# Nanobody mutations against a DsrH/TusB family protein

The target was a DsrH/TusB family sulfur metabolism protein from unclassified Psychrosphaera.

Target sequence: MTTTNSLHILFTSDQWNNVKQLLSSGDKVVFTQDAVYRLPTIKPIDNISFFARELDCSARHIRENEHFEMINDLQWVEFCESANNILSW

Starting nanobody, numbered sequentially along the chain: QVQLQESGGGLVQAGDSLRLSCAASGRTSSIVGIGWFRQAPGKEREFVAGIKWVTEKTHYADFVKGRFTISRDNVKNTVYLQMNSLKPEDTAVYYCAALRRHSYLDPEEEYDYWGQGTQVTVSS

The two are predicted to dock like this:
């Protein structure tokens, strides 16, 4: 079975519980806009990568922590271009 | 399941350079980071350097002092440790390990997959 990994893009803070239930091993989650407010309480999930747009975190005073990585605009474009499957929330 | 294979170790003189490679295979999409650790005879295994898989953000142990550089080849699923200005005290078995969830890069207990190690010997 070839595993197709999904990129989950969250735009609001209230969708995380729904996204969490749909994650598969190897998926990536990117918190954008108001979704970054979830980051201070997020907990690691095995085999899931967590990211946030640096611009959105800076604008909302969200500090980096060990449970996610900030990505710049170039990395953001690369995520979107390289993703096999994108889900927006 | 992730498999890791180190290569590039050997015997060198003090002051020489070596480049270690860590080739990852299997379910590499699950890798969050790669760390290099080392264990000298009679000593506990210690963190050397680590790199986050996607963003390539790096972290180094204090004893490295700019002598070692960790990097990733985006195409080959391979992480390198460039070791310059080697000293006899760098003699050790070097292990690469894979981190499968977000955490700090330096605690070895956070790493789930380990290679078998490659020997680096630096003679004076």
């Amino acid at each position: 079975m070839t595993t197709t990994n999904s990129l989950h893009i969250l735009f609001t803070s209230d969708q995380w519980n729904n996204v969490k239930q749909l994650l598969s091993s190897g998926d990536k989650v990117v918190f954008t806009q108001d979704a970054v407010y979830r980051l201070p309480t997020i907990k690691p999930i095995d085999n899931i990568s967590f990211f946030a747009r640096e611009l959105d975190c800076s604008a909302r005073h969200i500090r980096e922590n060990e449970h996610f990585e900030m990505i710049n605009d170039l990395q953001w474009v690369e995520f979107c271009e390289s993703a096999n499957n994108i889900l927006s929330w | 399941q992730v498999q890791l294979q180190e290569s590039g170790g050997g015997l060198v003189q003090a002051g020489d350079s070596l480049r270690l490679s860590c080739a990852a295979s299997g379910r590499t999409s699950s890798i969050v980071g790669i760390g290099w650790f080392r264990q000298a005879p009679g000593k506990e295994r210690e963190f050397v350097a680590g790199i986050k898989w996607v963003t390539e953000k790096t972290h180094y142990a204090d004893f490295v002092k700019g002598r070692f550089t960790i990097s990733r080849d985006n195409v080959k699923n391979t992480v390198y440790l460039q070791m310059n200005s080697l000293k006899p005290e760098d003699t050790a078995v070097y292990y690469c390990a894979a981190l499968r969830r977000h955490s700090y890069l330096d605690p070895e207990e956070e790493y789930d997959y380990w290679g078998q190690g490659t020997q680096v010997t630096v003679s004076s």

All structures and binding effects here are predictions from modelled interfaces, not measurements.

## The CDR3 loop

In trial 1, R100M in CDR3 left predicted binding about the same. Methionine gave up arginine's salt bridge and packing with target D46 but kept the backbone hydrogen bond to target N47, which needs no particular side chain. The salt bridge thus seemed dispensable. The starting design remained the baseline.

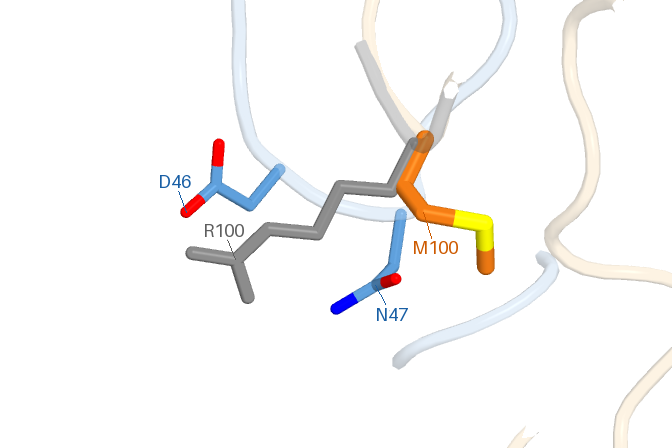
R100M near target D46 and N47, with the old side chain gray, the new one orange and target residues blue. Throughout, dashed lines are the polar contacts of just the one model drawn; the text counts only contacts that most of the models share.

Trial 2, R101Y at the next position, was predicted to impair binding severely. Arginine had lain against target P44 and D46, pairing its positive charge with the aspartate. The tyrosine variant could not be docked reliably, so its contacts were unknown, and it was dropped.

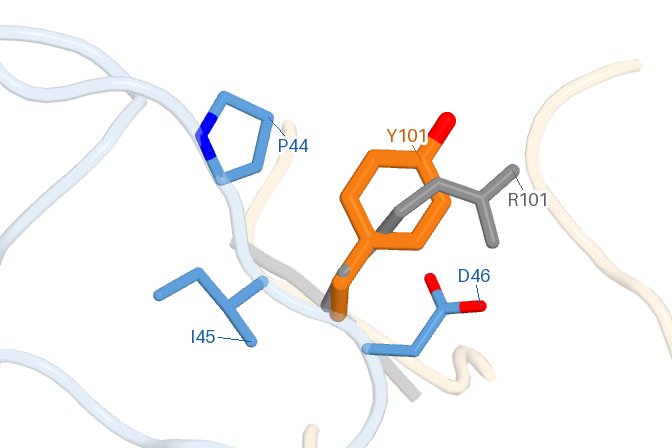
R101Y with target P44, I45 and D46.

Trial 3 made H102N, also in CDR3, and gave a better predicted binder. Histidine had touched target S49, F50 and H67 through E69. Asparagine retained just the packing on H67 and the hydrogen bond to the F50 backbone. A compact polar group may have supplied that bond with less crowding. This design became the baseline.

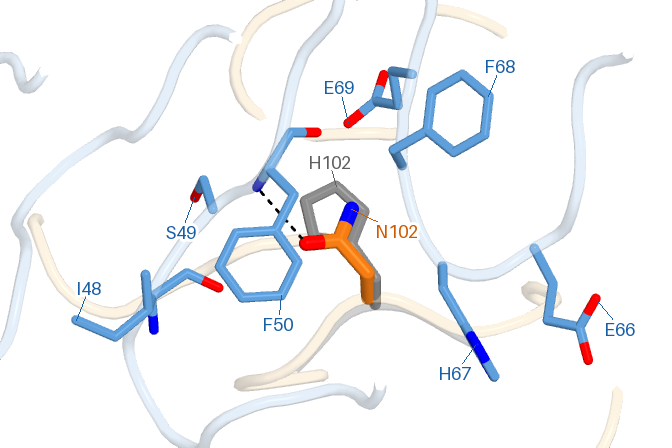
H102N among target I48–F50 and E66–E69.

## The target's strands and flanking loops

The pair V32I/V54Y, in CDR1 and CDR2, was expected to help in trial 4. Residue 32 only grazed target I48 and S49 before and after, with isoleucine also brushing E69. Tyrosine 54 kept valine's packing on target F51 and F79 and reached K28 as well. A broad ring plausibly suited those aromatic and long side chains, though this trial could not divide the credit. Both mutations entered the baseline.

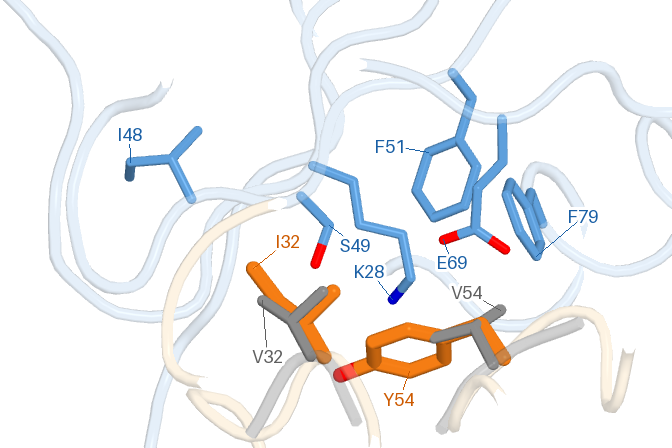
V32I/V54Y with target K28, I48, S49, F51, E69 and F79.

K52R in CDR2, trial 5, made no appreciable difference to predicted binding. Either basic side chain rested against the acidic target E69, and a new hydrogen bond from binder Y104 to target E66 brought no evident benefit. Lysine stayed.

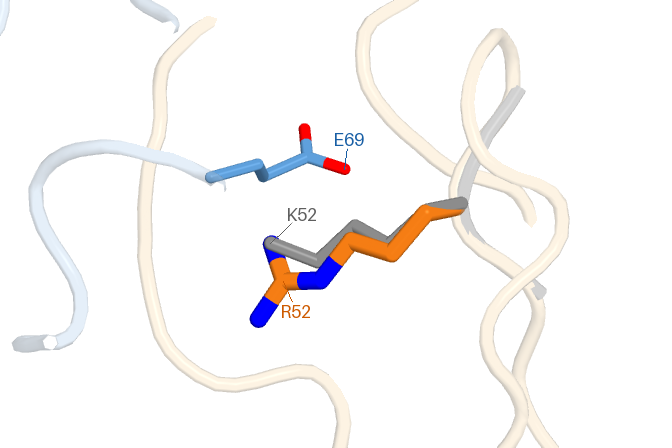
K52R beside target E69.

Trial 6 applied R101Y to the current baseline and yielded a poorer predicted binder. Tyrosine preserved the packing on target P44 and D46 but could not form the salt bridge. Together with trial 2, this suggested that positive charge mattered here, and arginine was kept.

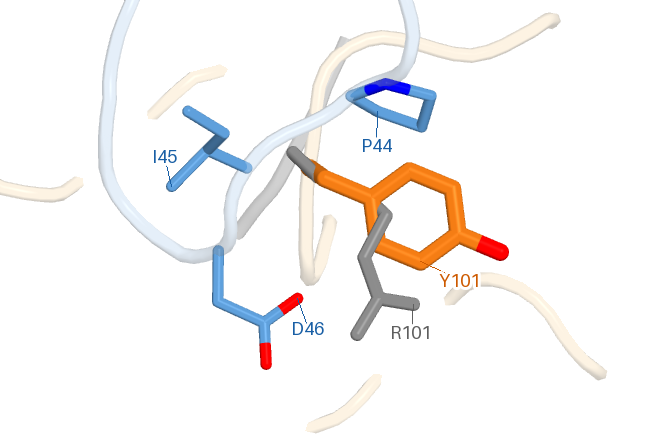
R101Y alongside target P44, I45 and D46.

Trial 7 combined I32F in CDR1 with Y104R in CDR3 and was expected to hurt badly. Phenylalanine only skimmed target H67 and E69, while arginine lost tyrosine's contact with target E66 and found no stable partner. The nanobody shifted, and binder S29 and S30 lost their hydrogen bonds to target N5 and S25. Either mutation could have been responsible, and neither was kept.

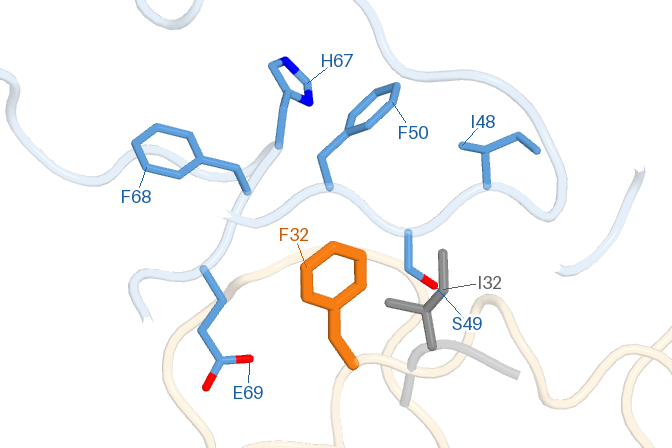
I32F with target I48–F50 and H67–E69.

In trial 8, T55Y in CDR2 produced a much poorer predicted binder. Threonine had fitted against target F51 and E69, hydrogen bonding to the latter. Tyrosine reached target E64 and M70 instead, hydrogen bonding to E64 and, through its backbone, to E69. Binder S29 and S30 lost their original contacts, suggesting that the ring could be accommodated only at a cost elsewhere. It was discarded.

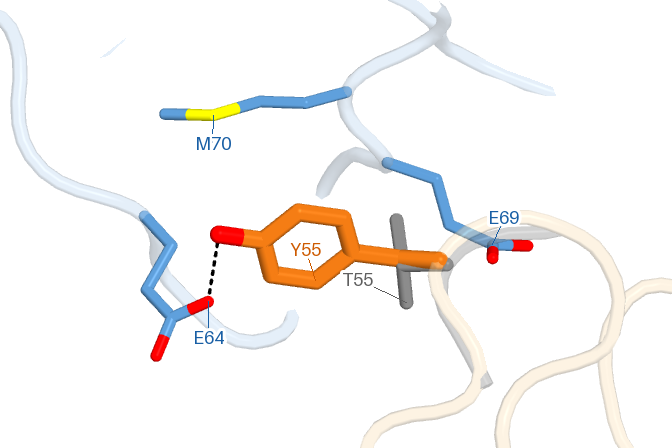
T55Y with target E64, E69 and M70, the old binder overlaid on the new pose.

N102S in CDR3 was predicted to impair binding in trial 9. Serine reproduced asparagine's hydrogen bond to the target F50 backbone and its contact with H67, although binder R101 stopped packing on target D46. The contacts offered little explanation, but smaller was evidently not always better here. Asparagine remained.

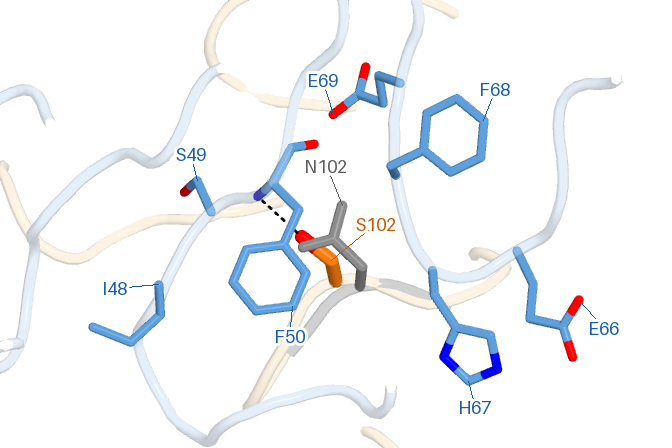
N102S among target I48–F50 and E66–E69.

With S29V in CDR1, trial 10, predicted binding hardly moved. Valine traded serine's hydrogen bond to target N5 for packing on N5 and G26, so that bond appeared replaceable. The baseline stood.

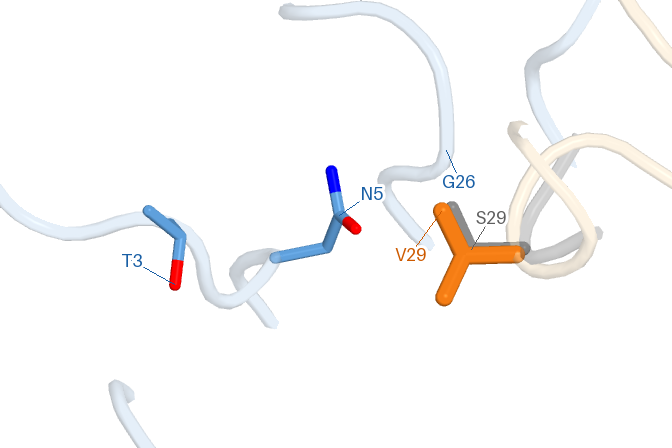
S29V near target T3, N5 and G26.

Trial 11 tested I32Y in CDR1, which was expected to hurt considerably. Where isoleucine had made only glancing contact, tyrosine packed on target E69 and hydrogen bonded to the F50 backbone. Binder S29 lost its bond to target N5, and binder T55 left target F51. The ring probably crowded a site shared with binder N102, and it was rejected.

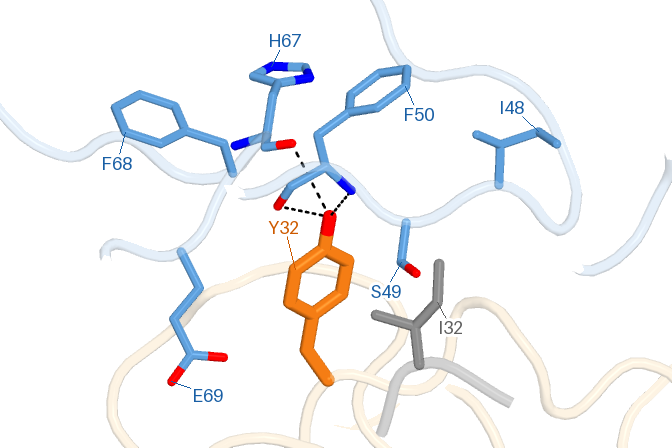
I32Y with target I48–F50 and H67–E69.

A far poorer predicted binder came from N102F in CDR3, trial 12. Phenylalanine spread across target S49, F51 and H67 through E69, but had no polar group to hydrogen bond with the F50 backbone. Extra packing apparently could not replace that bond, so asparagine stayed.

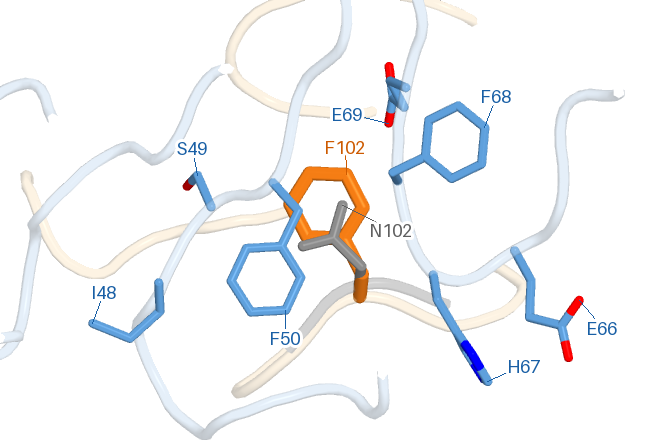
N102F among target I48–F50 and E66–E69.

Trial 13, T55R in CDR2, was predicted to impair binding sharply. Arginine abandoned threonine's contacts with target F51 and E69, forming salt bridges to target E54 and E64 and packing on M70. The nanobody moved, and binder S29 and S30 again lost their partners. As with tyrosine, a large side chain seemed to disturb the wider fit, and threonine was retained.

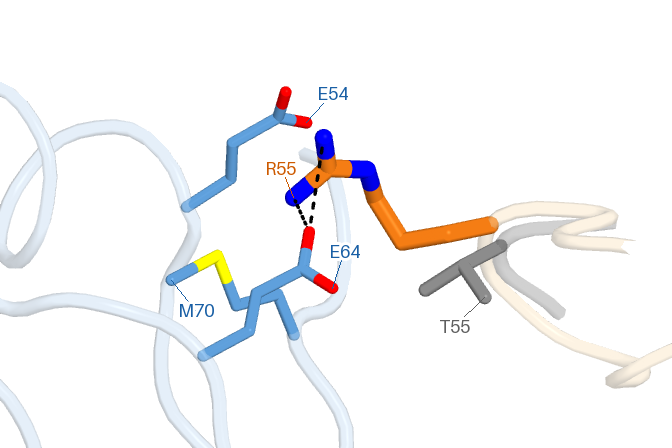
T55R with target E54, E64 and M70, the old binder overlaid on the new pose.

S103D in CDR3 was expected to hurt in trial 14. The backbone hydrogen bond to target E66 survived, so no lost contact accounted for the result. Placing a negative charge beside that glutamate may have caused repulsion. Serine stayed.

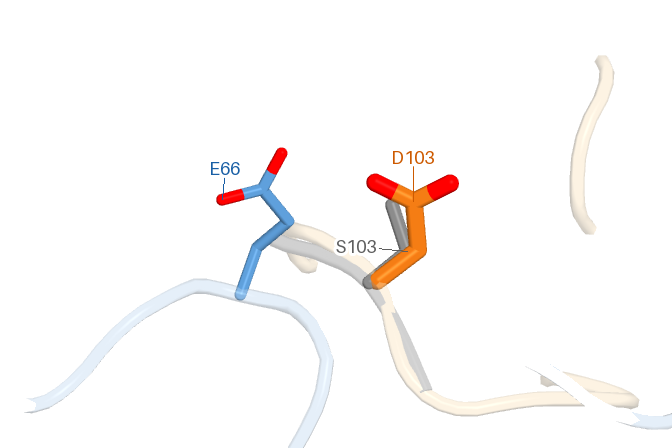
S103D beside target E66.

## The CDR1 edge

In trial 15, S30I in CDR1 was predicted to improve binding. Isoleucine gave up serine's hydrogen bond to target S25 and continued to pack on target N47. Its larger nonpolar surface may have covered this spot better, although no new partner confirmed that. The mutation joined the baseline.

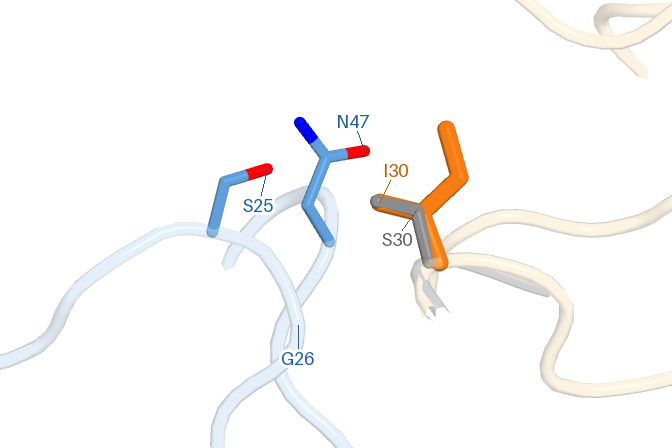
S30I near target S25, G26 and N47.

The neighbouring S29L, trial 16, was neither a better nor a poorer predicted binder. Leucine exchanged the hydrogen bond to target N5 for packing on target T4. As with valine, the position seemed tolerant, and the baseline was unchanged.

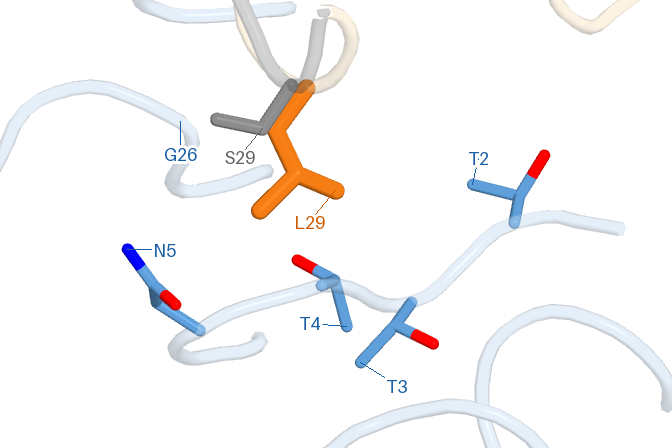
S29L with target T2–N5 and G26.

Trial 17 paired R27L in CDR1 with Y104R in CDR3, with little predicted effect on binding. Leucine touched target T3, giving up arginine's packing on target S25 and its hydrogen bond to that backbone. R104 lay against target E66, as tyrosine had. Its tolerance here pointed toward I32F as the likelier problem in trial 7. Neither mutation was adopted.

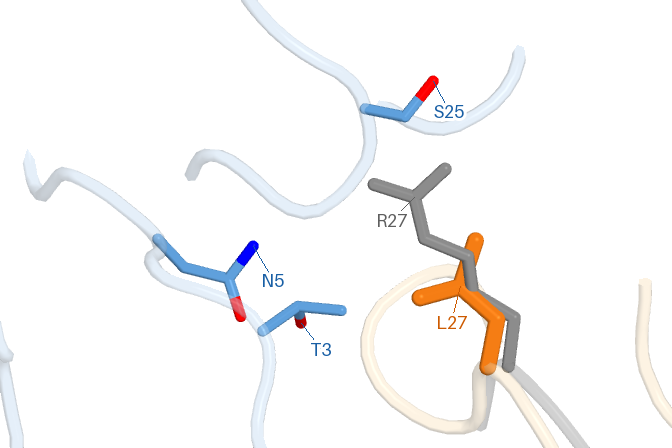
R27L near target T3, N5 and S25.

The CDR1 reversion I32V, trial 18, was expected neither to help nor to hurt. Isoleucine had packed on target S49 in this baseline, whereas valine only brushed I48, S49 and E69. Their near equivalence suggested that V54Y had supplied most of the gain in trial 4. Isoleucine was left in place.

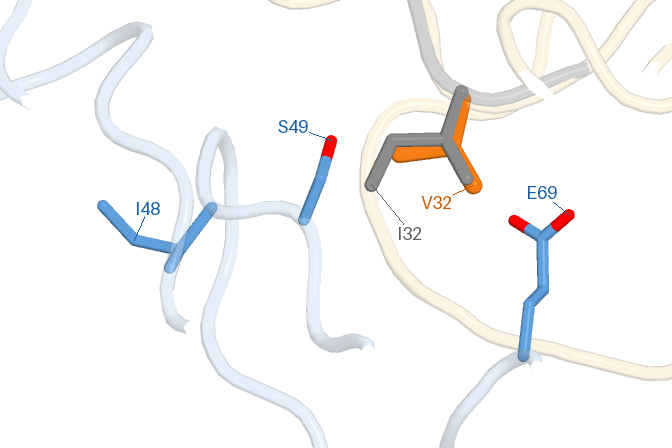
I32V with target I48, S49 and E69.

## CDR3 against target N47 and F50

Trial 19, R100N/N102F in CDR3, gave a much poorer predicted binder. N100 kept the hydrogen bonds to target N47 but lost arginine's salt bridge and packing with target D46. F102 again packed widely without hydrogen bonding to the target F50 backbone. Since N102F alone had been similarly damaging, it probably sufficed to explain the result. The pair was dropped.

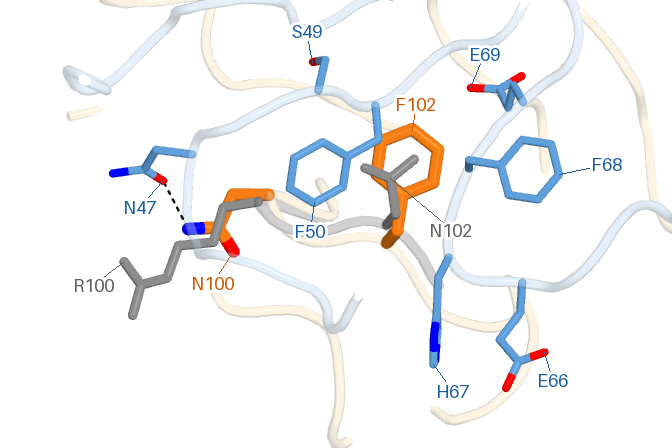
R100N/N102F with target N47, S49, F50 and E66–E69.

## The complex and the target's preferences

The best design was the baseline from trial 15, carrying S30I/V32I/V54Y/H102N. It was a far better predicted binder than the start, with a confidently modelled interface.

Final sequence: QVQLQESGGGLVQAGDSLRLSCAASGRTSIIIGIGWFRQAPGKEREFVAGIKWYTEKTHYADFVKGRFTISRDNVKNTVYLQMNSLKPEDTAVYYCAALRRNSYLDPEEEYDYWGQGTQVTVSS

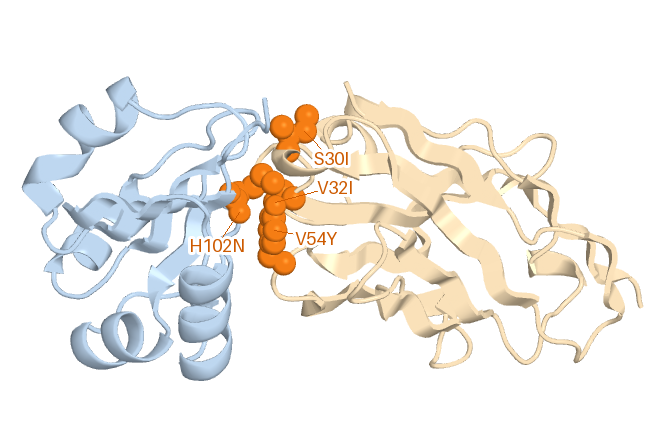
The whole final complex, with the target pale blue, the binder pale orange and side chains differing from the start as orange spheres.

In CDR3, the predictions favored arginine at binder position 101 facing target D46, and asparagine at 102 hydrogen bonding to the target F50 backbone. Histidine, serine and especially phenylalanine fared worse at 102. Backbone bonds from binder 100 and 103 to target N47 and E66 flanked these contacts, and serine was preferred to acidic aspartate at 103.

In CDR2, the predictions favored tyrosine at 54 over target K28, F51 and F79, next to a small threonine at 55 bonding to target E69. Binder K57 paired with target E64 but was never varied. In CDR1, they favored isoleucine at 30 against target N47, and valine or isoleucine at 32. Binder positions 29, 52 and 100 tolerated the single substitutions tried, as did 27 and 104 when changed together.

The modelled results argued most strongly against aromatic rings at 32, bulk at 55, and losing the charge at 101 or the hydrogen bond at 102. New contacts there did not compensate for disturbing the existing fit.